Designing a minibinder against a cyanobacterial tetratricopeptide repeat protein

Target sequence: MEIPTIAADNTTKATPKVTPKVTPKVDQRAADQYRQQGLSYRQQQRFDEAIAALEKSVSLDPNNLDGRIILGWTQHLAKQPEAAALSLWEAAYRSPTATPVFNAIGIVYLVRGDLPQSVLLHSWAAMLKPDNEIAYYNLSLAYQRLQQYDLAIAYASQAMQLEPNNPHPFIAKAIAQWSSGDRSSAKQTWQQAISIDGRYNNAEFLNFLNEAGFSTDQIQIAKQMVLSGNGL

Starting binder sequence: MTRSEIKKEILRLLKKIEQIDDDDDDDDEKLKEYKKKLKELLKKGKFGGFIKDYVERVLKMKEEQREAEKKRRK

The site on this tetratricopeptide repeat protein from Cyanophyceae is largely hydrophobic. The target's helices supply Trp89, Ala92, Tyr93, Arg94, Phe102, Leu120, Leu121, Trp124, Met127 and Leu128, and its loops add Asn63, Ser95, Pro96 and Thr97. The 74-residue binder meets it with helices 1 and 3.

Every structure and change in binding here comes from computation, not measurement. Each design is made from, and compared with, the best so far, called the parent. Substitutions are always in the binder.

1. In helix 3, Val58 rests against the target's Tyr93 and Pro96, while Glu64 only grazes its Pro20. Is binding gained or reduced with leucine in place of Val58 and valine in place of Glu64? Prediction: Greatly reduced. No reliable bound arrangement emerges. Leucine may be too long for the space valine fills, although the loss cannot be assigned to either substitution alone. The starting binder remains the parent.

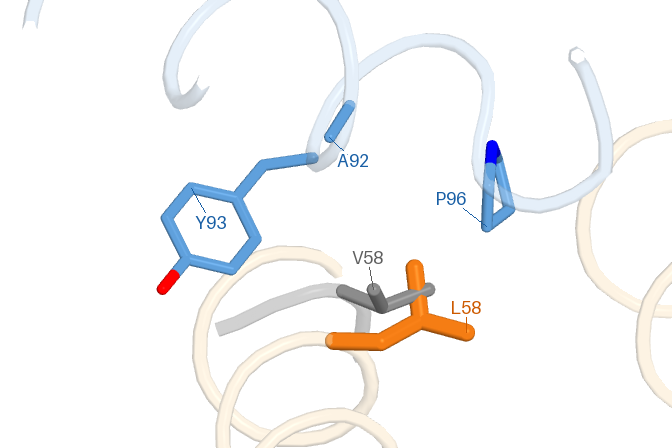
Leucine in place of Val58, with the old side chain gray, the new one orange and the target's Ala92, Tyr93 and Pro96 blue. In every panel, a dashed line is a polar contact in that particular model; the description keeps to bonds found in a majority of the models.

2. Arg3 in helix 1 hydrogen-bonds to the target's Asn10. Arg57 in helix 3 hydrogen-bonds to the target's Thr15 and lies against its Lys17 and Tyr93. Would proline in place of Arg3, with lysine in place of Arg57, strengthen, weaken or preserve binding? Prediction: Preserve it, by this estimate. Pro3 makes no lasting contact, and Lys57 keeps only Tyr93. The binder shifts, losing its Lys7 salt bridge to the target's Asp9 and its Phe50 contacts with the target's Thr11 and Thr15. These links to the target's N-terminal stretch appear dispensable. The parent stays.

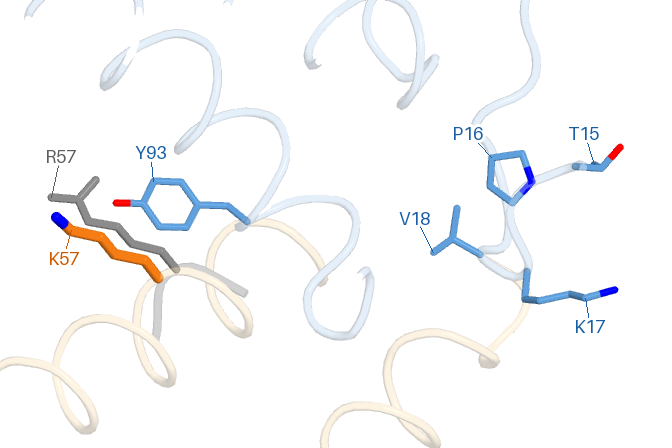
Lysine in place of Arg57, with the target's Thr15, Lys17 and Tyr93.

3. Lys62 in helix 3 has no lasting contact with the target. How would binding shift with histidine in place of Lys62? Prediction: It would likely weaken. Histidine makes no steady contact either, but the binder's Glu18 loses a hydrogen bond to the backbone of the target's Thr97. The effect may be indirect, perhaps because histidine favors helices less than lysine does. The substitution is dropped.

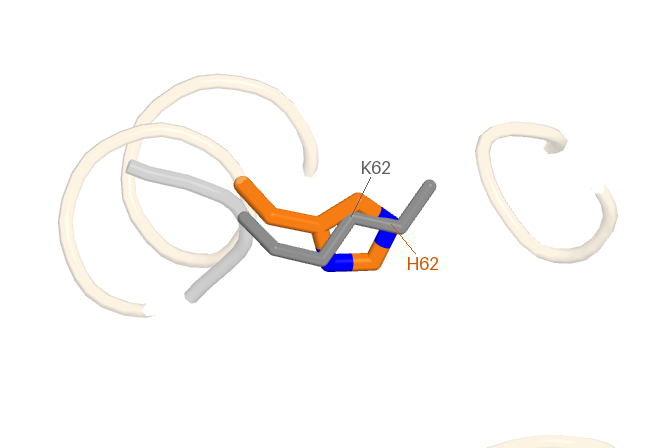
Histidine in place of Lys62, with no target residue near enough to draw.

4. Met61 in helix 3 leans on the target's Tyr93 and Arg94. Is binding gained or reduced with valine in place of Met61? Prediction: Gained. Valine keeps both partners, and the binder repositions so that its Tyr54 reaches the target's Pro96. The Lys7 salt bridge and the Phe50 contacts with the target's Thr11 and Thr15 again disappear. A compact hydrophobic side chain may let the helix settle more snugly. This design becomes the parent.

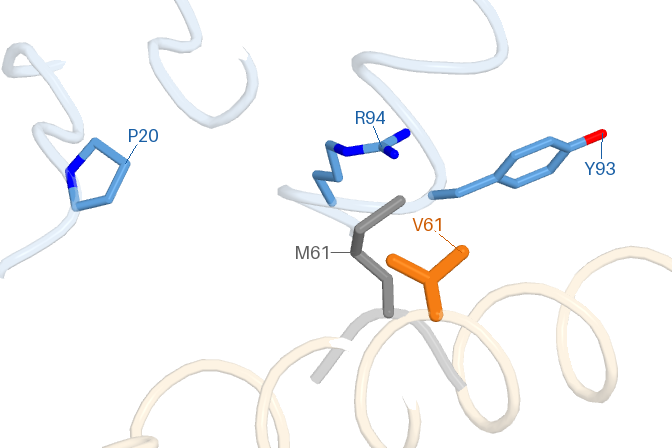
Valine in place of Met61, with the target's Pro20, Tyr93 and Arg94.

5. Tyr54 in helix 3 sits among the target's Trp89, Ala92, Tyr93, Pro96, Phe102 and Trp124, and hydrogen-bonds to the Pro96 backbone. Does phenylalanine in place of Tyr54 strengthen, weaken or preserve binding? Prediction: Strengthens, by this estimate. The ring keeps the same neighbors without the hydrogen bond, while the binder's Lys7 loses touch with the target's Trp124. In so hydrophobic a pocket, stripping water from a hydroxyl may cost more than its bond repays. Phe54 joins Val61 in the parent.

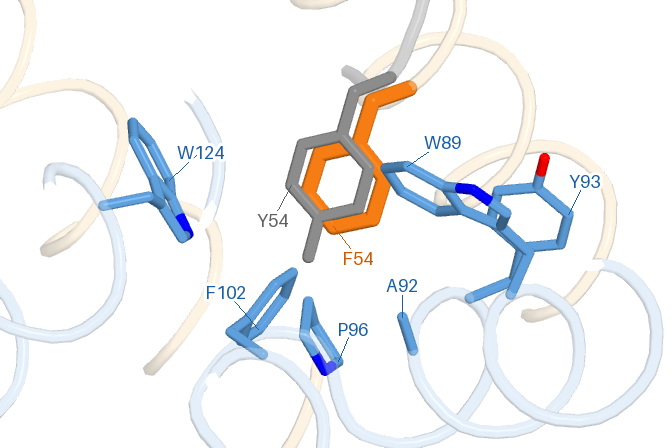
Phenylalanine in place of Tyr54, among the target's Trp89, Ala92, Tyr93, Pro96, Phe102 and Trp124.

6. Lys71, near the end of helix 3, makes no steady contact with the target. How would binding shift if the binder took on glutamate in place of Lys71? Prediction: It would probably not shift. Glutamate also finds no partner, so the reversed charge is presumably too remote to matter. The parent keeps lysine.

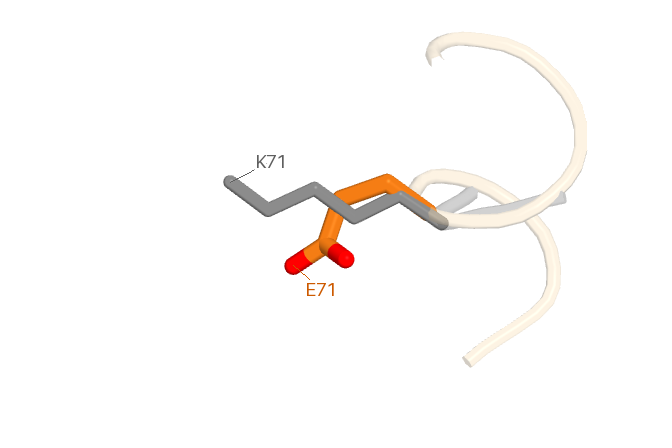
Glutamate in place of Lys71, with the old binder overlaid on the new pose and no target residue near enough to draw.

7. Gln65 in helix 3 touches and hydrogen-bonds to the target's Asn63. Is binding gained or reduced with methionine in place of Gln65? Prediction: Neither; it's unchanged. Methionine gives up Asn63 and lies against the target's Arg94. The new contact may offset the lost bond, or neither may count for much. Gln65 is retained.

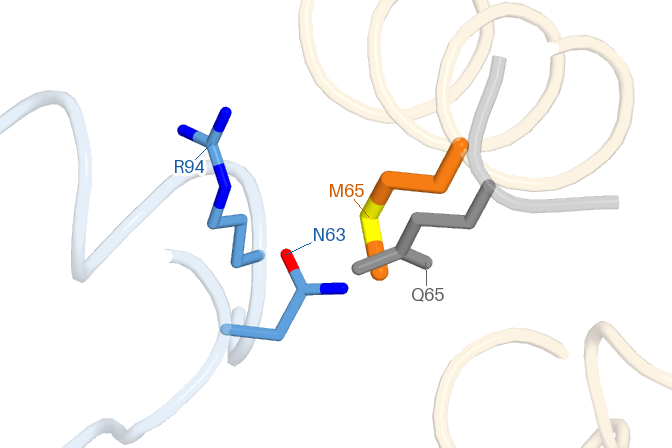
Methionine in place of Gln65, with the target's Asn63 and Arg94.

8. Leu11 in helix 1 nestles against the target's Met127 and Leu128. What is the best estimate for aspartate in place of Leu11: stronger, weaker or similar binding? Prediction: Weaker. Aspartate reaches Leu128 but not Met127, although the binder's Lys7 regains the target's Trp124. A short, charged side chain probably covers this oily patch poorly and is costly to remove from water. The parent keeps leucine.

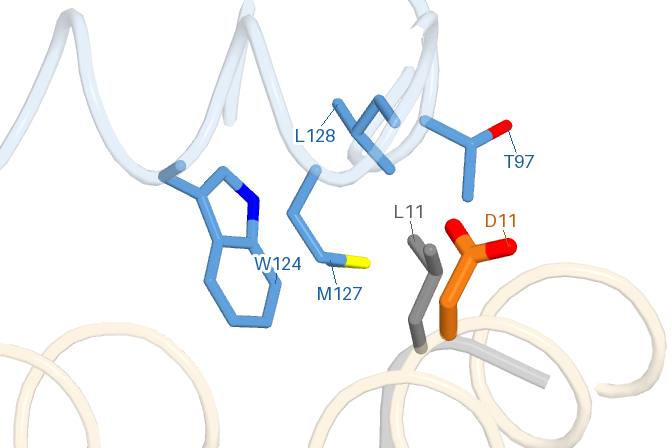
Aspartate in place of Leu11, with the target's Trp124, Met127 and Leu128.

9. Arg57 and Val61, a turn apart in helix 3, both touch the target's Tyr93, and Val61 also meets its Arg94. How would binding shift with isoleucine in place of Arg57 and aspartate in place of Val61? Prediction: It would likely weaken sharply. The binder has no dependable placement on the target. A charge against the Tyr93 ring may be unfavorable even with Arg94 nearby, but losing Arg57 could also be responsible. Neither substitution is kept.

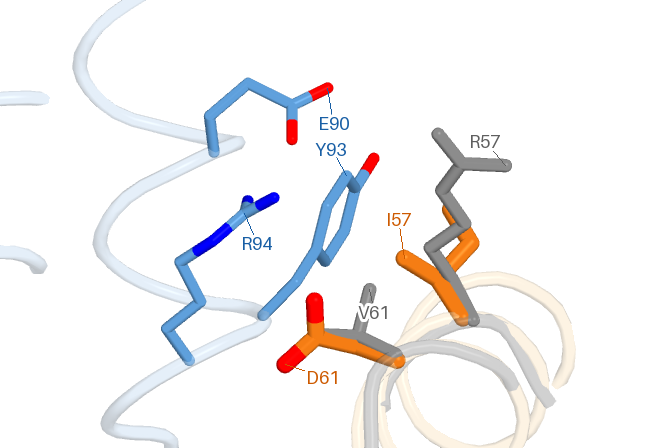
Isoleucine in place of Arg57 and aspartate in place of Val61, overlaid on the parent's pose with the target's Glu90, Tyr93 and Arg94.

10. The parent's Val61 spans the target's Tyr93 and Arg94. Is binding gained or reduced with alanine in place of Val61? Prediction: Reduced. Alanine still touches Tyr93 but falls short of Arg94. Taken with methionine, this suggests a preferred size, with valine large enough to reach both partners without excess bulk. Valine stays.

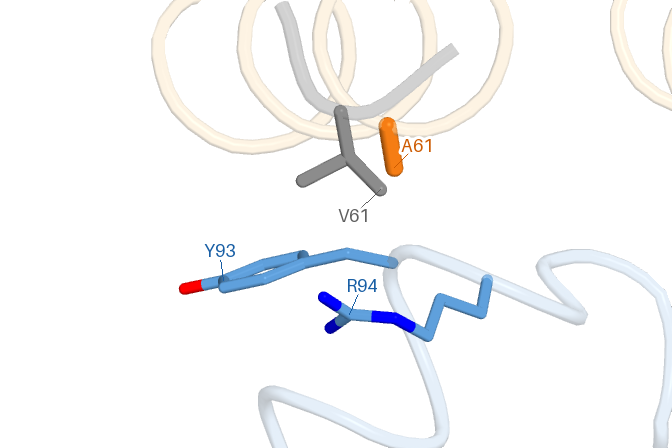
Alanine in place of Val61, with the target's Tyr93 and Arg94.

11. Lys15 in helix 1 lies against the target's Thr97, and Phe54 fills the pocket around the target's Trp89, Tyr93 and Phe102. Would methionine in place of Lys15, with tyrosine in place of Phe54, strengthen, weaken or preserve binding? Prediction: Weaken it greatly, by this estimate. Both new residues keep the old contacts, and the binder's Glu18 adds packing against Thr97, so the contacts do not explain the loss. Design 5 suggests that the restored hydroxyl contributes, but methionine's share is unknown. The parent is unchanged.

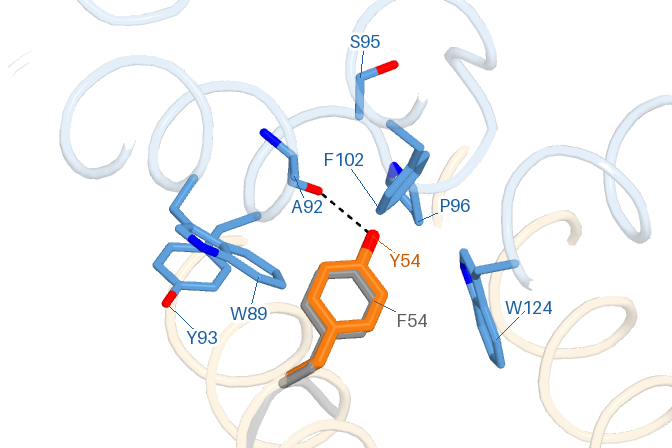
Tyrosine in place of Phe54, among the target's Trp89, Ala92, Tyr93, Pro96, Phe102 and Trp124.

12. Gln65 reaches the target's Asn63 with a hydrogen bond. How would binding shift with threonine in place of Gln65? Prediction: It would probably stay about level. The shorter threonine only brushes Asn63, and the binder moves, bringing its Phe50 against the target's Trp124. The hydrogen bond again looks optional. The parent keeps glutamine.

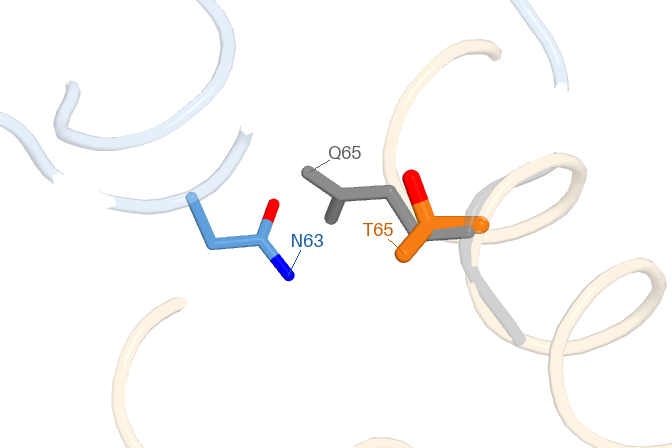
Threonine in place of Gln65, with the old binder overlaid on the new pose beside the target's Asn63.

13. Gln65 offers an amide group to the target's Asn63. Is binding gained or reduced with asparagine in place of Gln65? Prediction: Neither. The shorter amide still hydrogen-bonds to Asn63. Since keeping or losing that bond gives similar results, this position seems tolerant. The parent stands.

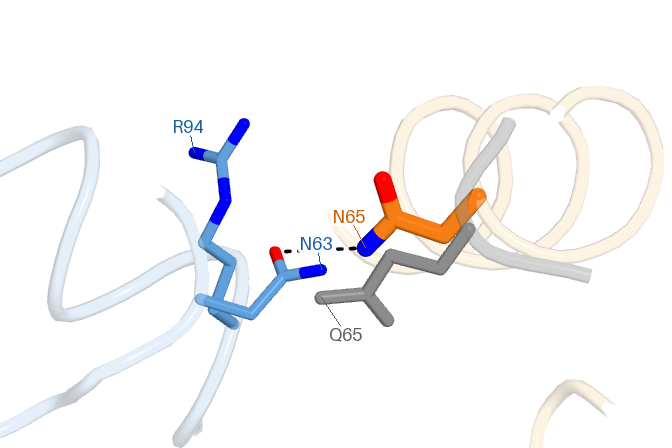
Asparagine in place of Gln65, with the target's Asn63 and Arg94.

14. Glu18 in helix 1 lies along the target's Ser95 and Pro96 and hydrogen-bonds to its Thr97. Does lysine in place of Glu18 strengthen, weaken or preserve binding? Prediction: Weakens, by this estimate. Lysine merely skims the target's Arg94 and Ser95, and the Thr97 bond is gone. This loop seems to suit a hydrogen-bond acceptor, which lysine's side chain is not, and Arg94 may repel the positive charge. Glutamate stays.

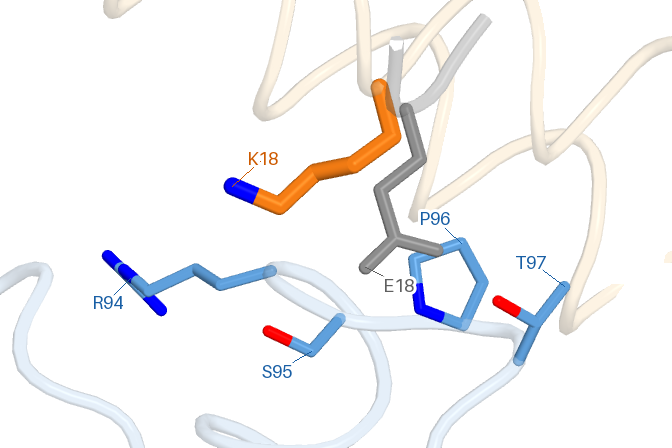
Lysine in place of Glu18, with the target's Arg94, Ser95, Pro96 and Thr97.

15. Glu18 ties helix 1 to the target's loop from Ser95 to Thr97. How would binding shift with arginine in place of Glu18? Prediction: It would likely weaken. Arginine rests on the target's Pro96 but makes no bond to Thr97. Both basic residues thus miss the link glutamate makes, though charge and length cannot be separated as causes. The substitution is not kept.

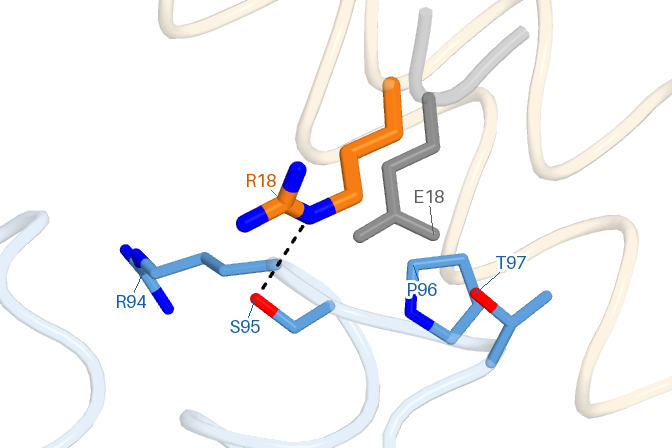
Arginine in place of Glu18, with the target's Arg94, Ser95, Pro96 and Thr97.

16. Leu11 touches the target's Met127 and Leu128, while Asp53 in helix 3 has no steady partner on the target. Is binding gained or reduced with isoleucine in place of Leu11 and asparagine in place of Asp53? Prediction: Gained. Isoleucine keeps both contacts and adds the target's Trp124, while Asn53 makes no lasting contact. Fuller hydrophobic packing is a plausible reason, but removing the charge at 53 may also help, and neither is tested alone. Both are carried forward.

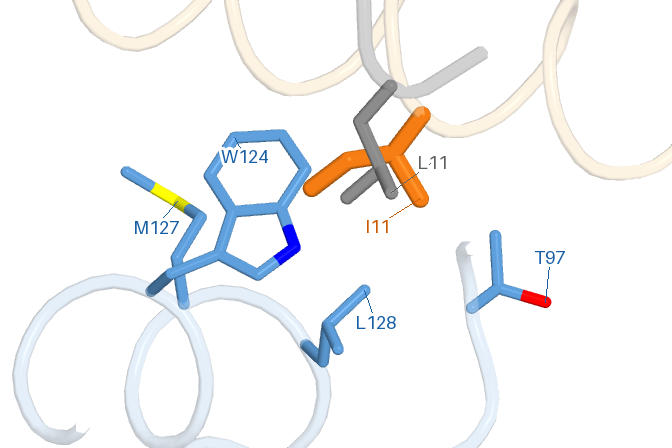
Isoleucine in place of Leu11, with the target's Trp124, Met127 and Leu128.

Design 16 is the best overall, carrying Ile11, Asn53, Phe54 and Val61. Its modelled interface is confident, and it is predicted to bind far better than the starting binder.

Final binder sequence: MTRSEIKKEIIRLLKKIEQIDDDDDDDDEKLKEYKKKLKELLKKGKFGGFIKNFVERVLKVKEEQREAEKKRRK

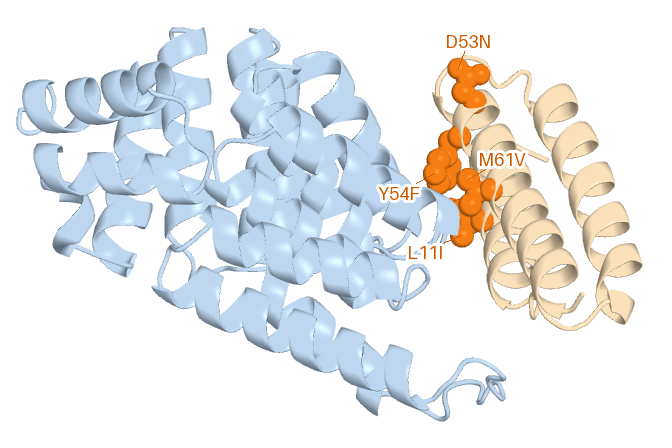
The final complex, with the target pale blue, the binder pale orange and the side chains that differ from the start as orange spheres.

What does this target want from a binder? The predictions favor a close-fitting hydrophobic face on helix 3. Position 54 suits phenylalanine, a ring without a hydroxyl, among the target's Trp89, Ala92, Tyr93, Pro96 and Phe102. Position 61 suits valine, rather than methionine or alanine, against the target's Tyr93 and Arg94. The binder's Phe50, Ile51, Arg57 and Val58 complete this face, though none is varied alone.

On helix 1, the predictions favor a branched hydrophobic residue at 11, facing the target's Trp124, Met127 and Leu128, and glutamate at 18 to hydrogen-bond with its Thr97. Binder positions 65 and 71 tolerate the changes tried, and contacts with the target's N-terminal stretch seem unnecessary.

The predictions argue against aspartate at 11, basic residues at 18 and histidine at 62. They also disfavor Leu58 with Val64, Ile57 with Asp61, and Met15 with Tyr54, each judged as a pair.